Side-chain replacements in a minibinder against an insect C2 domain-containing protein

The target was a C2 domain-containing protein from Pterygota, the winged insects, and the sequence used may represent only one domain of it. The site first occupied by the 67-residue binder comprised a target strand and neighbouring loops that mixed charged and nonpolar residues. All structures were computed, and every outcome was inferred from them without any measurement.

Target sequence: MTRKNWLTLRCIQFTMWSPTHVLVTVHRARNLIAKGKNGTNDAFVTIGLGKSKFRTSVKYNSSDIVEWHEECELPIPKQGNTAQIVLTALHRSSVGIADEFLGMVSILLSDLDFYERPKNRWYKLENKPGKDNNKVRGELEVKVAFSVVALDDAAKKEKHKASLGQLSHMAHSVGEFVT

Starting binder sequence: MSEEEEAAKVFLEERDVLAKVYDISPDNVSFTFEGGEYIIDAFDKNGFQKGEFTVEEAEEFLKEVSQ

A model of the two together, with the target as the first chain:
């Protein structure tokens, strides 16, 4: 068992007790810049972490509040202490036109407390990195939970329980002990 | 012809072929501008990325697969 920090023990090694994935849920967006007709968007969100990328469904003809309530599980990269979840809101353009950027936000995994219960939070969408921009682009409601896939559990351990209080403090990553 | 128009032309020609290669809907093949480049992404029915290409990389990939 443990504690508020990453598990460090290696009987073999052993980091057997550290998160292996994040579960990212994108619930809603509000106040998005409109790129579609009549102040609307055909809106979707991409979620990237390391080499993995996920795309939500497209919510067509959306205006005030866009709701997805969609989640994905993404593996944490080997250098997870510097990894960021990059969420990008986009408008699906007409045929022959690139999808249009609405806004983005990056969430550093190191800013998240593994031991806290995951909670829904509104994140301010910003321009692309390196661009200095005061334009209001809206907000995205996101929940991030850490999950653990135990070794023998590639089989069954049920990733959803990882959200259960964040495994209440990294309870187990390997069903049995070690590693 | 603008750079966007050239990339879009390639995307339109390749979208259906990429969809067949990955066994996905053509609507799950996206066309975006990221990091100074036009990018074609193939997403499976569950939303996960199966392939990511610049326009030129997609052309090479499809050429290799067809051989």
């Amino acid at each position: 068992m443990t504690r508020k920090n990453w598990l460090t023990l290696r009987c073999i090694q052993f980091t057997m007790w550290s998160p292996t994935h994040v579960l990212v849920t994108v619930h809603r967006a509000r106040n998005l810049i409109a790129k579609g007709k009549n102040g609307t968007n055909d809106a979707f969100v991409t979620i990237g972490l390391g080499k993995s990328k996920f795309r939500t469904s497209v919510k067509y003809n959306s205006s005030d509040i866009v709701e997805w309530h969609e989640e994905c599980e993404l593996p944490i990269p080997k250098q997870g202490n510097t990894a960021q979840i990059v969420l990008t809101a986009l408008h699906r353009s007409s045929v022959g036109i690139a999808d249009e950027f609405l806004g983005m936000v990056s969430i550093l995994l190191s800013d998240l407390d593994f031991y806290e219960r995951p909670k829904n939070r509104w994140y301010k969408l910003e321009n692309k990195p390196g661009k200095d921009n005061n334009k209001v682009r809206g907000e995205l409601e996101v929940k991030v939970a850490f999950s653990v896939v135990a070794l023998d559990d590639a089989a069954k351990k049920e990733k959803h329980k990882a959200s259960l209080g964040q495994l209440s403090h990294m309870a187990h990553s390997v069903g049995e002990f070690v590693t | 012809m603008s750079e966007e128009e050239e990339a879009a032309k390639v995307f339109l020609e390749e979208r259906d072929v990429l969809a067949k290669v990955y066994d996905i809907s053509p609507d799950n093949v996206s066309f975006t501008f990221e990091g100074g480049e036009y990018i074609i992404d193939a997403f499976d029915k569950n939303g996960f990325q199966k392939g990511e290409f610049t326009v030129e990389e997609a052309e090479e990939f499809l050429k290799e697969v067809s051989q």

In the starting model, the binder's G47 and Q49 formed backbone hydrogen bonds with the target strand at R55 and K53. Binder F43 and F48 rested on this strand, and binder E34 and D41 formed salt bridges with target K53. Nearby, binder A8, L12 and F31 lay against the target loop from V95 to D99. Each trial was built on the running best, initially this design, and compared with it.

Trial 1 introduced F48Y, which came out ahead in the prediction. In its binder loop, F48 had packed against target F54 and C72. Tyrosine kept this packing and added a hydrogen bond to the backbone of target E73. The gain probably came from placing a hydroxyl near a polar backbone group without giving up the aromatic ring. F48Y was carried forward.

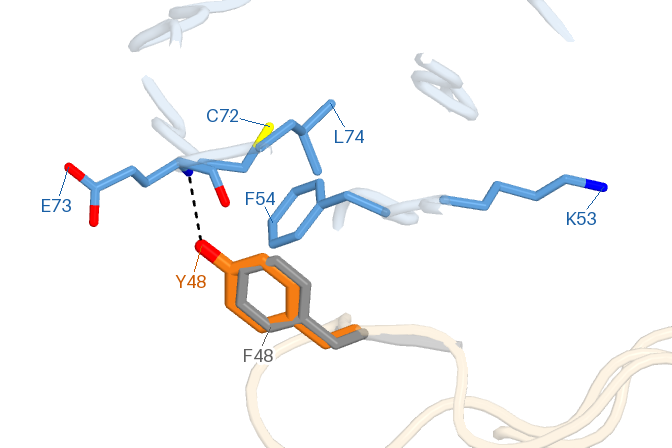
F48Y beside target K53, F54, C72, E73 and L74, with the old side chain in gray, the new one in orange and target residues in blue. Dashes in these pictures mark polar contacts in a single prediction; the text follows the consensus of the predictions, so the two can differ.

Trial 2 combined D27E/Y48L and was expected to reduce affinity greatly. Binder E27 preserved the backbone hydrogen bonds that D27 had made to target R55 and R92. Binder L48, however, only grazed target K53 and F54, losing the packing on C72 and the bond to E73. The shorter side chain, with neither ring nor hydroxyl, was the likelier cause, although it was not tested alone.

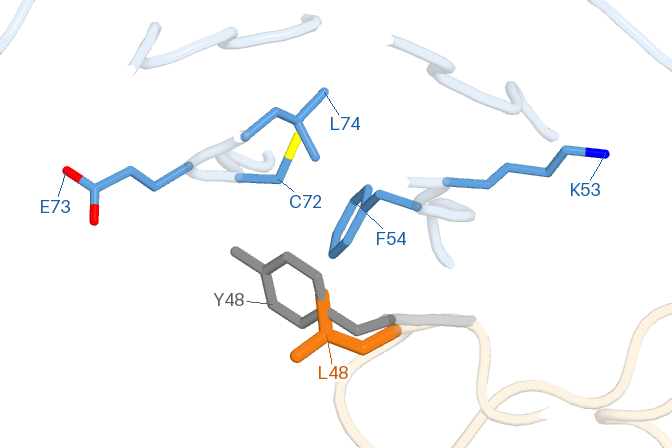
Y48L with target K53, F54, C72, E73 and L74.

In trial 3, R15E came out far behind in the prediction. R15, in the binder's first helix, had only brushed target V95, and glutamate made no lasting contact. The binder shifted: its L12 left target V95, its S30 exchanged target R92 for D99, and its T32 met target L90. So small a direct contact did not explain the size of the loss, and the charge reversal may have acted indirectly.

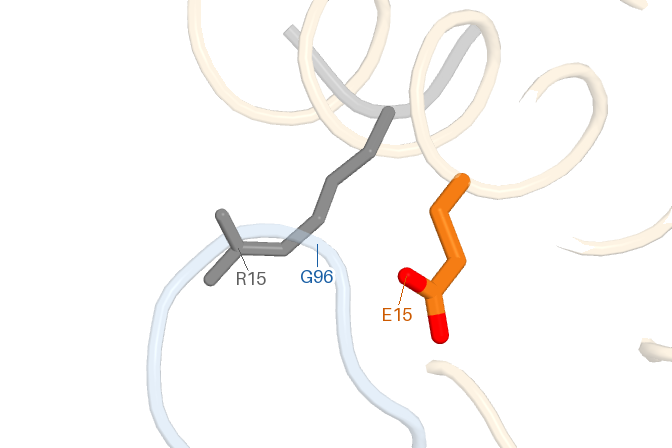
R15E near target G96, with the old binder superimposed on the new pose.

The pair F31I/F43W, in trial 4, was expected to reduce affinity. On the binder's first strand, I31 kept the backbone bond to target D99 and the packing on I97, but lost A98. On the second strand, W43 added target T46 to the phenylalanine's contacts with K53, F54 and R55. The pose moved, and binder D27 lost its bonds to target R55 and R92. The larger ring or the branched isoleucine may have disturbed the fit, but their effects could not be separated.

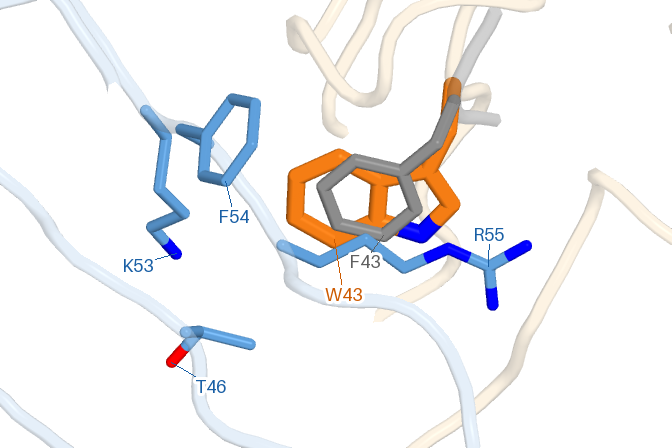
F43W with target T46, K53, F54 and R55.

Trial 5 tested D27W/N28Y, and the design came out behind in the prediction. In this binder loop, D27 had made backbone hydrogen bonds to target R55 and R92, and N28 had bonded to R55. The aromatic replacements lost these bonds and made only glancing contact, suggesting that compact polar residues suited the arginines better.

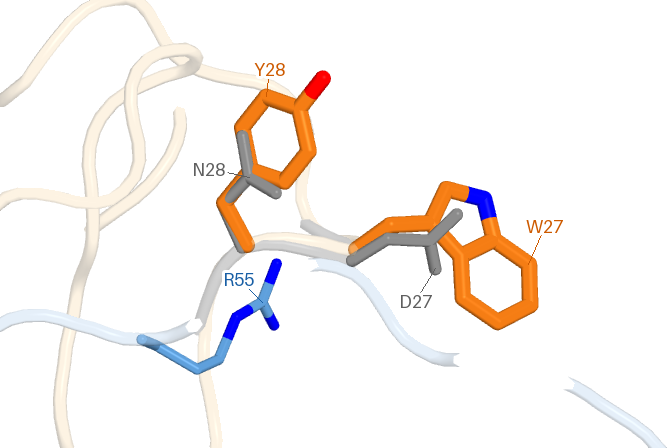
D27W/N28Y near target R55, with the old binder superimposed on the new pose.

With F31L/Q49L, in trial 6, predicted affinity was essentially unchanged. Binder L31 retained target A98 and the backbone bond to D99 but gave up I97, while L49 reproduced the glutamine's packing and backbone bond with target K53. The pose shifted, and binder S30 lost its bond to target R92. Main-chain bonds do not require a particular side chain, which may explain the tolerance. The running best was retained.

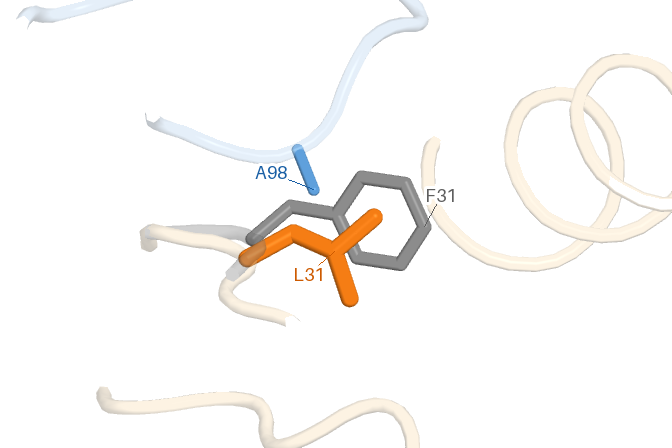
F31L beside target A98, with the old binder superimposed on the new pose.

Trial 7, Q49E/V55I, came out level in the prediction and was not adopted. Binder E49 engaged target K53 as glutamine had, gaining no salt bridge despite its charge. Position 55, in the binder's second helix, had no persistent target contact with either side chain. Binder Y38 lost its packing on target A98 at no evident net cost.

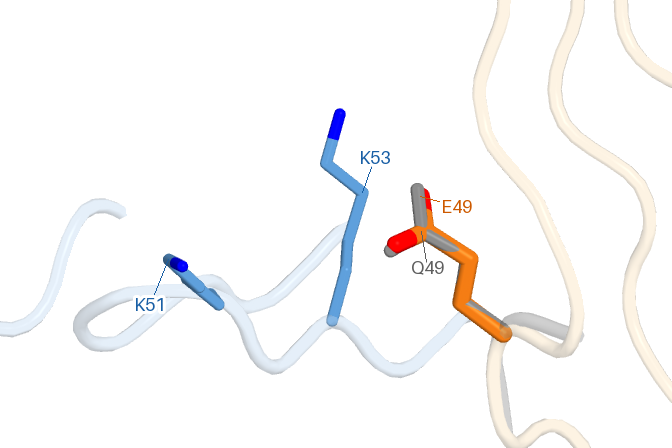
Q49E with target K51 and K53.

In trial 8, R15K/E52K was expected to leave affinity about the same, and the running best stood. Binder K15 kept the positive charge but lost the faint contact with target V95. On the binder's third strand, E52K removed a salt bridge to target K53, which thus appeared dispensable here. Set against R15E, the result hinted that charge at binder position 15 mattered more than contact.

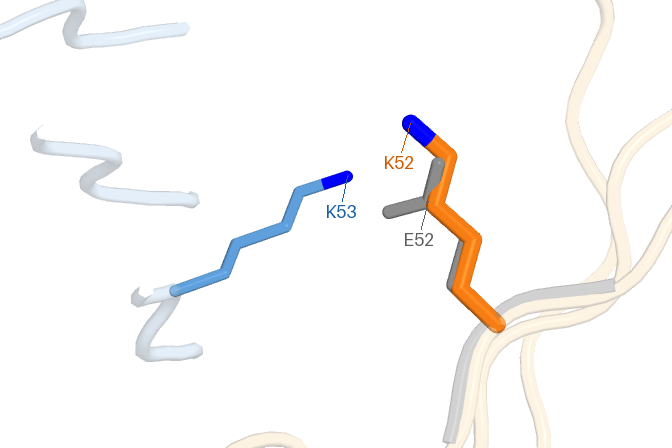
E52K near target K53.

Trial 9 introduced G47M/Y48M, which fell far behind in the prediction. Binder M47 kept the backbone bond to target R55 and added packing on F54 and R55. Binder M48 lay on target F54 and L74 but lost C72 and the bond to E73, and binder N28 released target R55. Flexible methionine may have substituted poorly for the tyrosine ring, and the loop may also have needed glycine's backbone freedom.

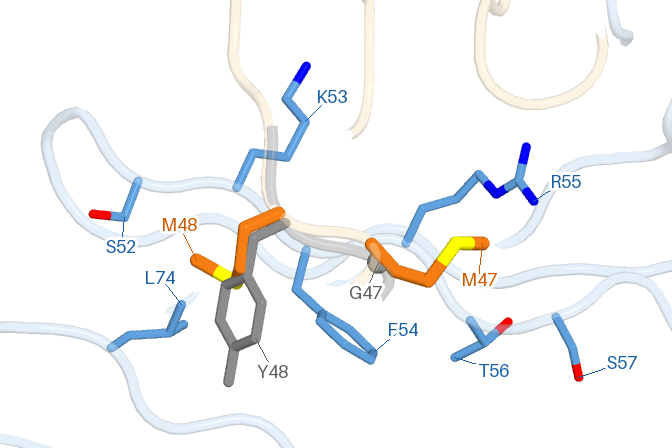
G47M/Y48M with the target segment from S52 to S57 and target L74.

The replacements in trial 10, E34D/K50L, were expected to enhance affinity. In the running best, neither binder strand position had a stable target contact, E34 no longer showing its initial salt bridge. Afterwards, D34 lightly touched target K128, and L50 skimmed target K161 and A162. The larger change lay elsewhere: the pose shifted, bringing binder V21 onto target M170 and A171 and binder Y22 onto L167, while binder N28 lost its bond to target R55. This nonpolar packing on a target helix plausibly supplied the gain. Removing binder K50 might have eased the approach to target K161, but neither replacement was isolated. Both were carried forward.

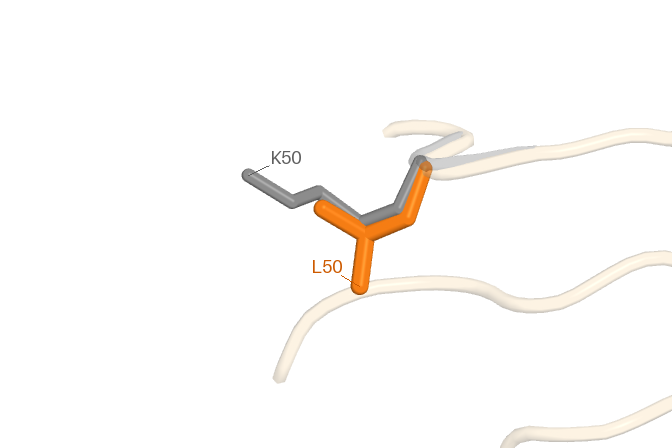
K50L, with the old binder superimposed on the new pose and no target residue near enough to be drawn.

In trial 11, G47N came out behind the new running best in the prediction. Asparagine kept the backbone bond to target R55, added a further hydrogen bond to it, and packed on F54 and R55. Binder N28 also regained target R55. However, binder E4 lost its bond to the backbone of target A98, binder V21 left target M170, and binder Q49 lost its bond to target K161. A side chain at position 47 seemed to add local contacts at the expense of the wider fit.

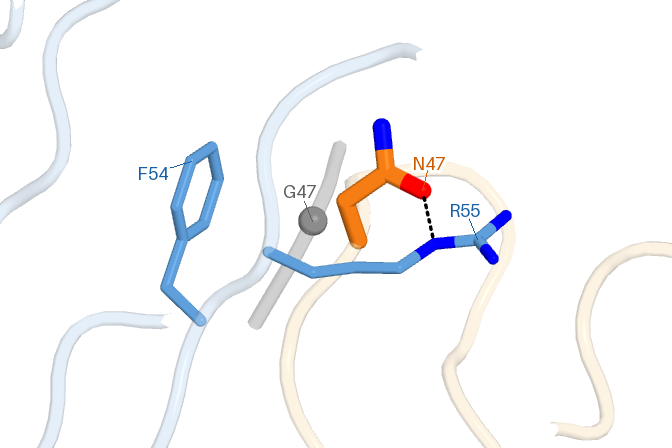
G47N with target F54 and R55.

Trial 12 joined G47N/Y48R, and a large reduction in affinity was expected. Binder N47 behaved as before. Binder R48 still bonded to the backbone of target E73 and packed on F54, but lost the tyrosine's contacts with C72 and L74. The pose shifted, taking binder V21 off target M170 and A171. Because G47N alone had cost less, arginine probably added to the loss, implying that the hydrogen bond was insufficient without the ring's packing.

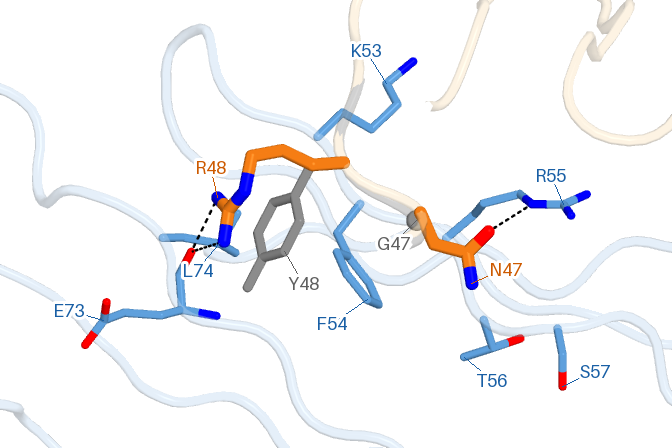
G47N/Y48R with the target segment from K53 to S57 and target E73 and L74.

D34F, in trial 13, came out far behind in the prediction. Phenylalanine packed against target K128, which aspartate had merely brushed, and binder L12 and N28 gained contacts with target G96 and R55. Yet the pose moved, separating binder E4 from target A98 and binder V21 from target M170 and A171. A small acidic residue beside the lysine appeared more compatible with the helix contacts than a bulky ring.

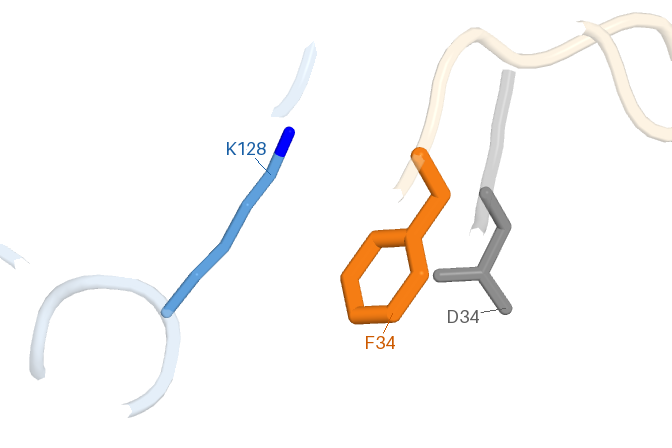
D34F beside target K128.

Trial 14 paired D34F/G51A and was expected to reduce affinity. Binder F34 packed on target M104 as well as K128, while A51, on the third strand, lost the glycine's marginal contact with target K161. The pose shifted, and binder E4 and V21 lost the same contacts as before. The penalty was smaller than for D34F alone, so alanine may have compensated in part, though its own contacts did not show how.

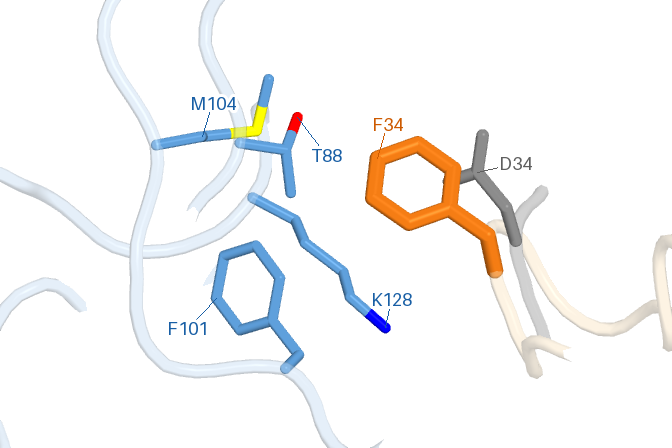
D34F with target T88, F101, M104 and K128.

In trial 15, F43Y came out about even in the prediction and was not kept. Binder Y43 packed on target R55 but no longer on K53 or F54, and binder N28 recovered its bond to target R55, perhaps offsetting the loss. Unlike the hydroxyl at binder position 48, this one formed no hydrogen bond with the target.

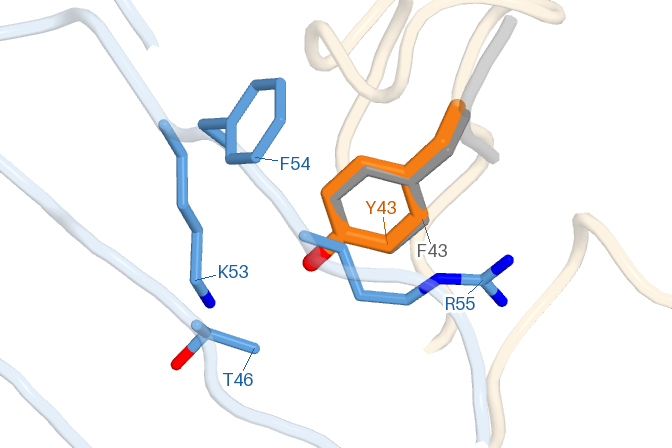
F43Y with target T46, K53, F54 and R55.

The best design overall was that of trial 10, carrying E34D/F48Y/K50L. It came out far ahead of the starting design in the prediction, and its interface was modelled with confidence.

Final binder sequence: MSEEEEAAKVFLEERDVLAKVYDISPDNVSFTFDGGEYIIDAFDKNGYQLGEFTVEEAEEFLKEVSQ

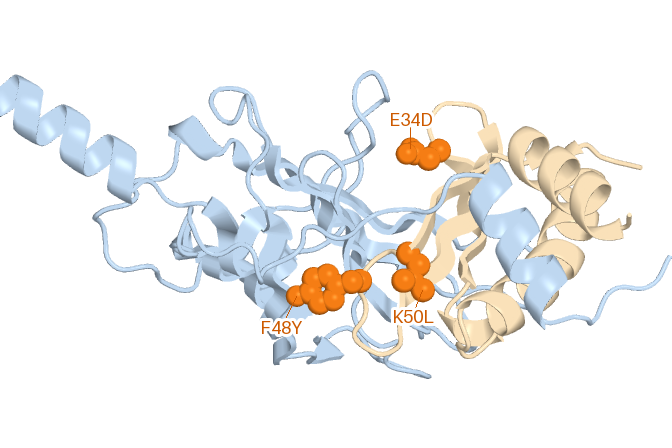
The whole final complex, with the target in pale blue, the binder in pale orange and side chains differing from the start as orange spheres.

On the target strand, the predictions favored tyrosine at binder position 48, packing on target F54, C72 and L74 while bonding to the E73 backbone. They also favored glycine at binder position 47, which joined Q49 in backbone pairing with the strand. Binder F43 covered target K53 to R55, and binder D41 and E52 paired with K53. Around the target loops, binder D27 and S30 met the arginines and F31 lay on I97 and A98. Binder positions 31, 43, 49 and 52 tolerated some change.

The favored pose also covered the target helix from L164 to A171 with nonpolar and aromatic side chains, namely binder V21, Y22, F53, F61 and V65, in a design bearing D34 and L50. The predictions argued against an acid at binder position 15, aromatic residues at 27 and 28 together, a bulky ring at 34, a side chain at 47 and the nonaromatic residues tried at 48. Above all, they disfavored added local contacts that came at the cost of packing on the target helix.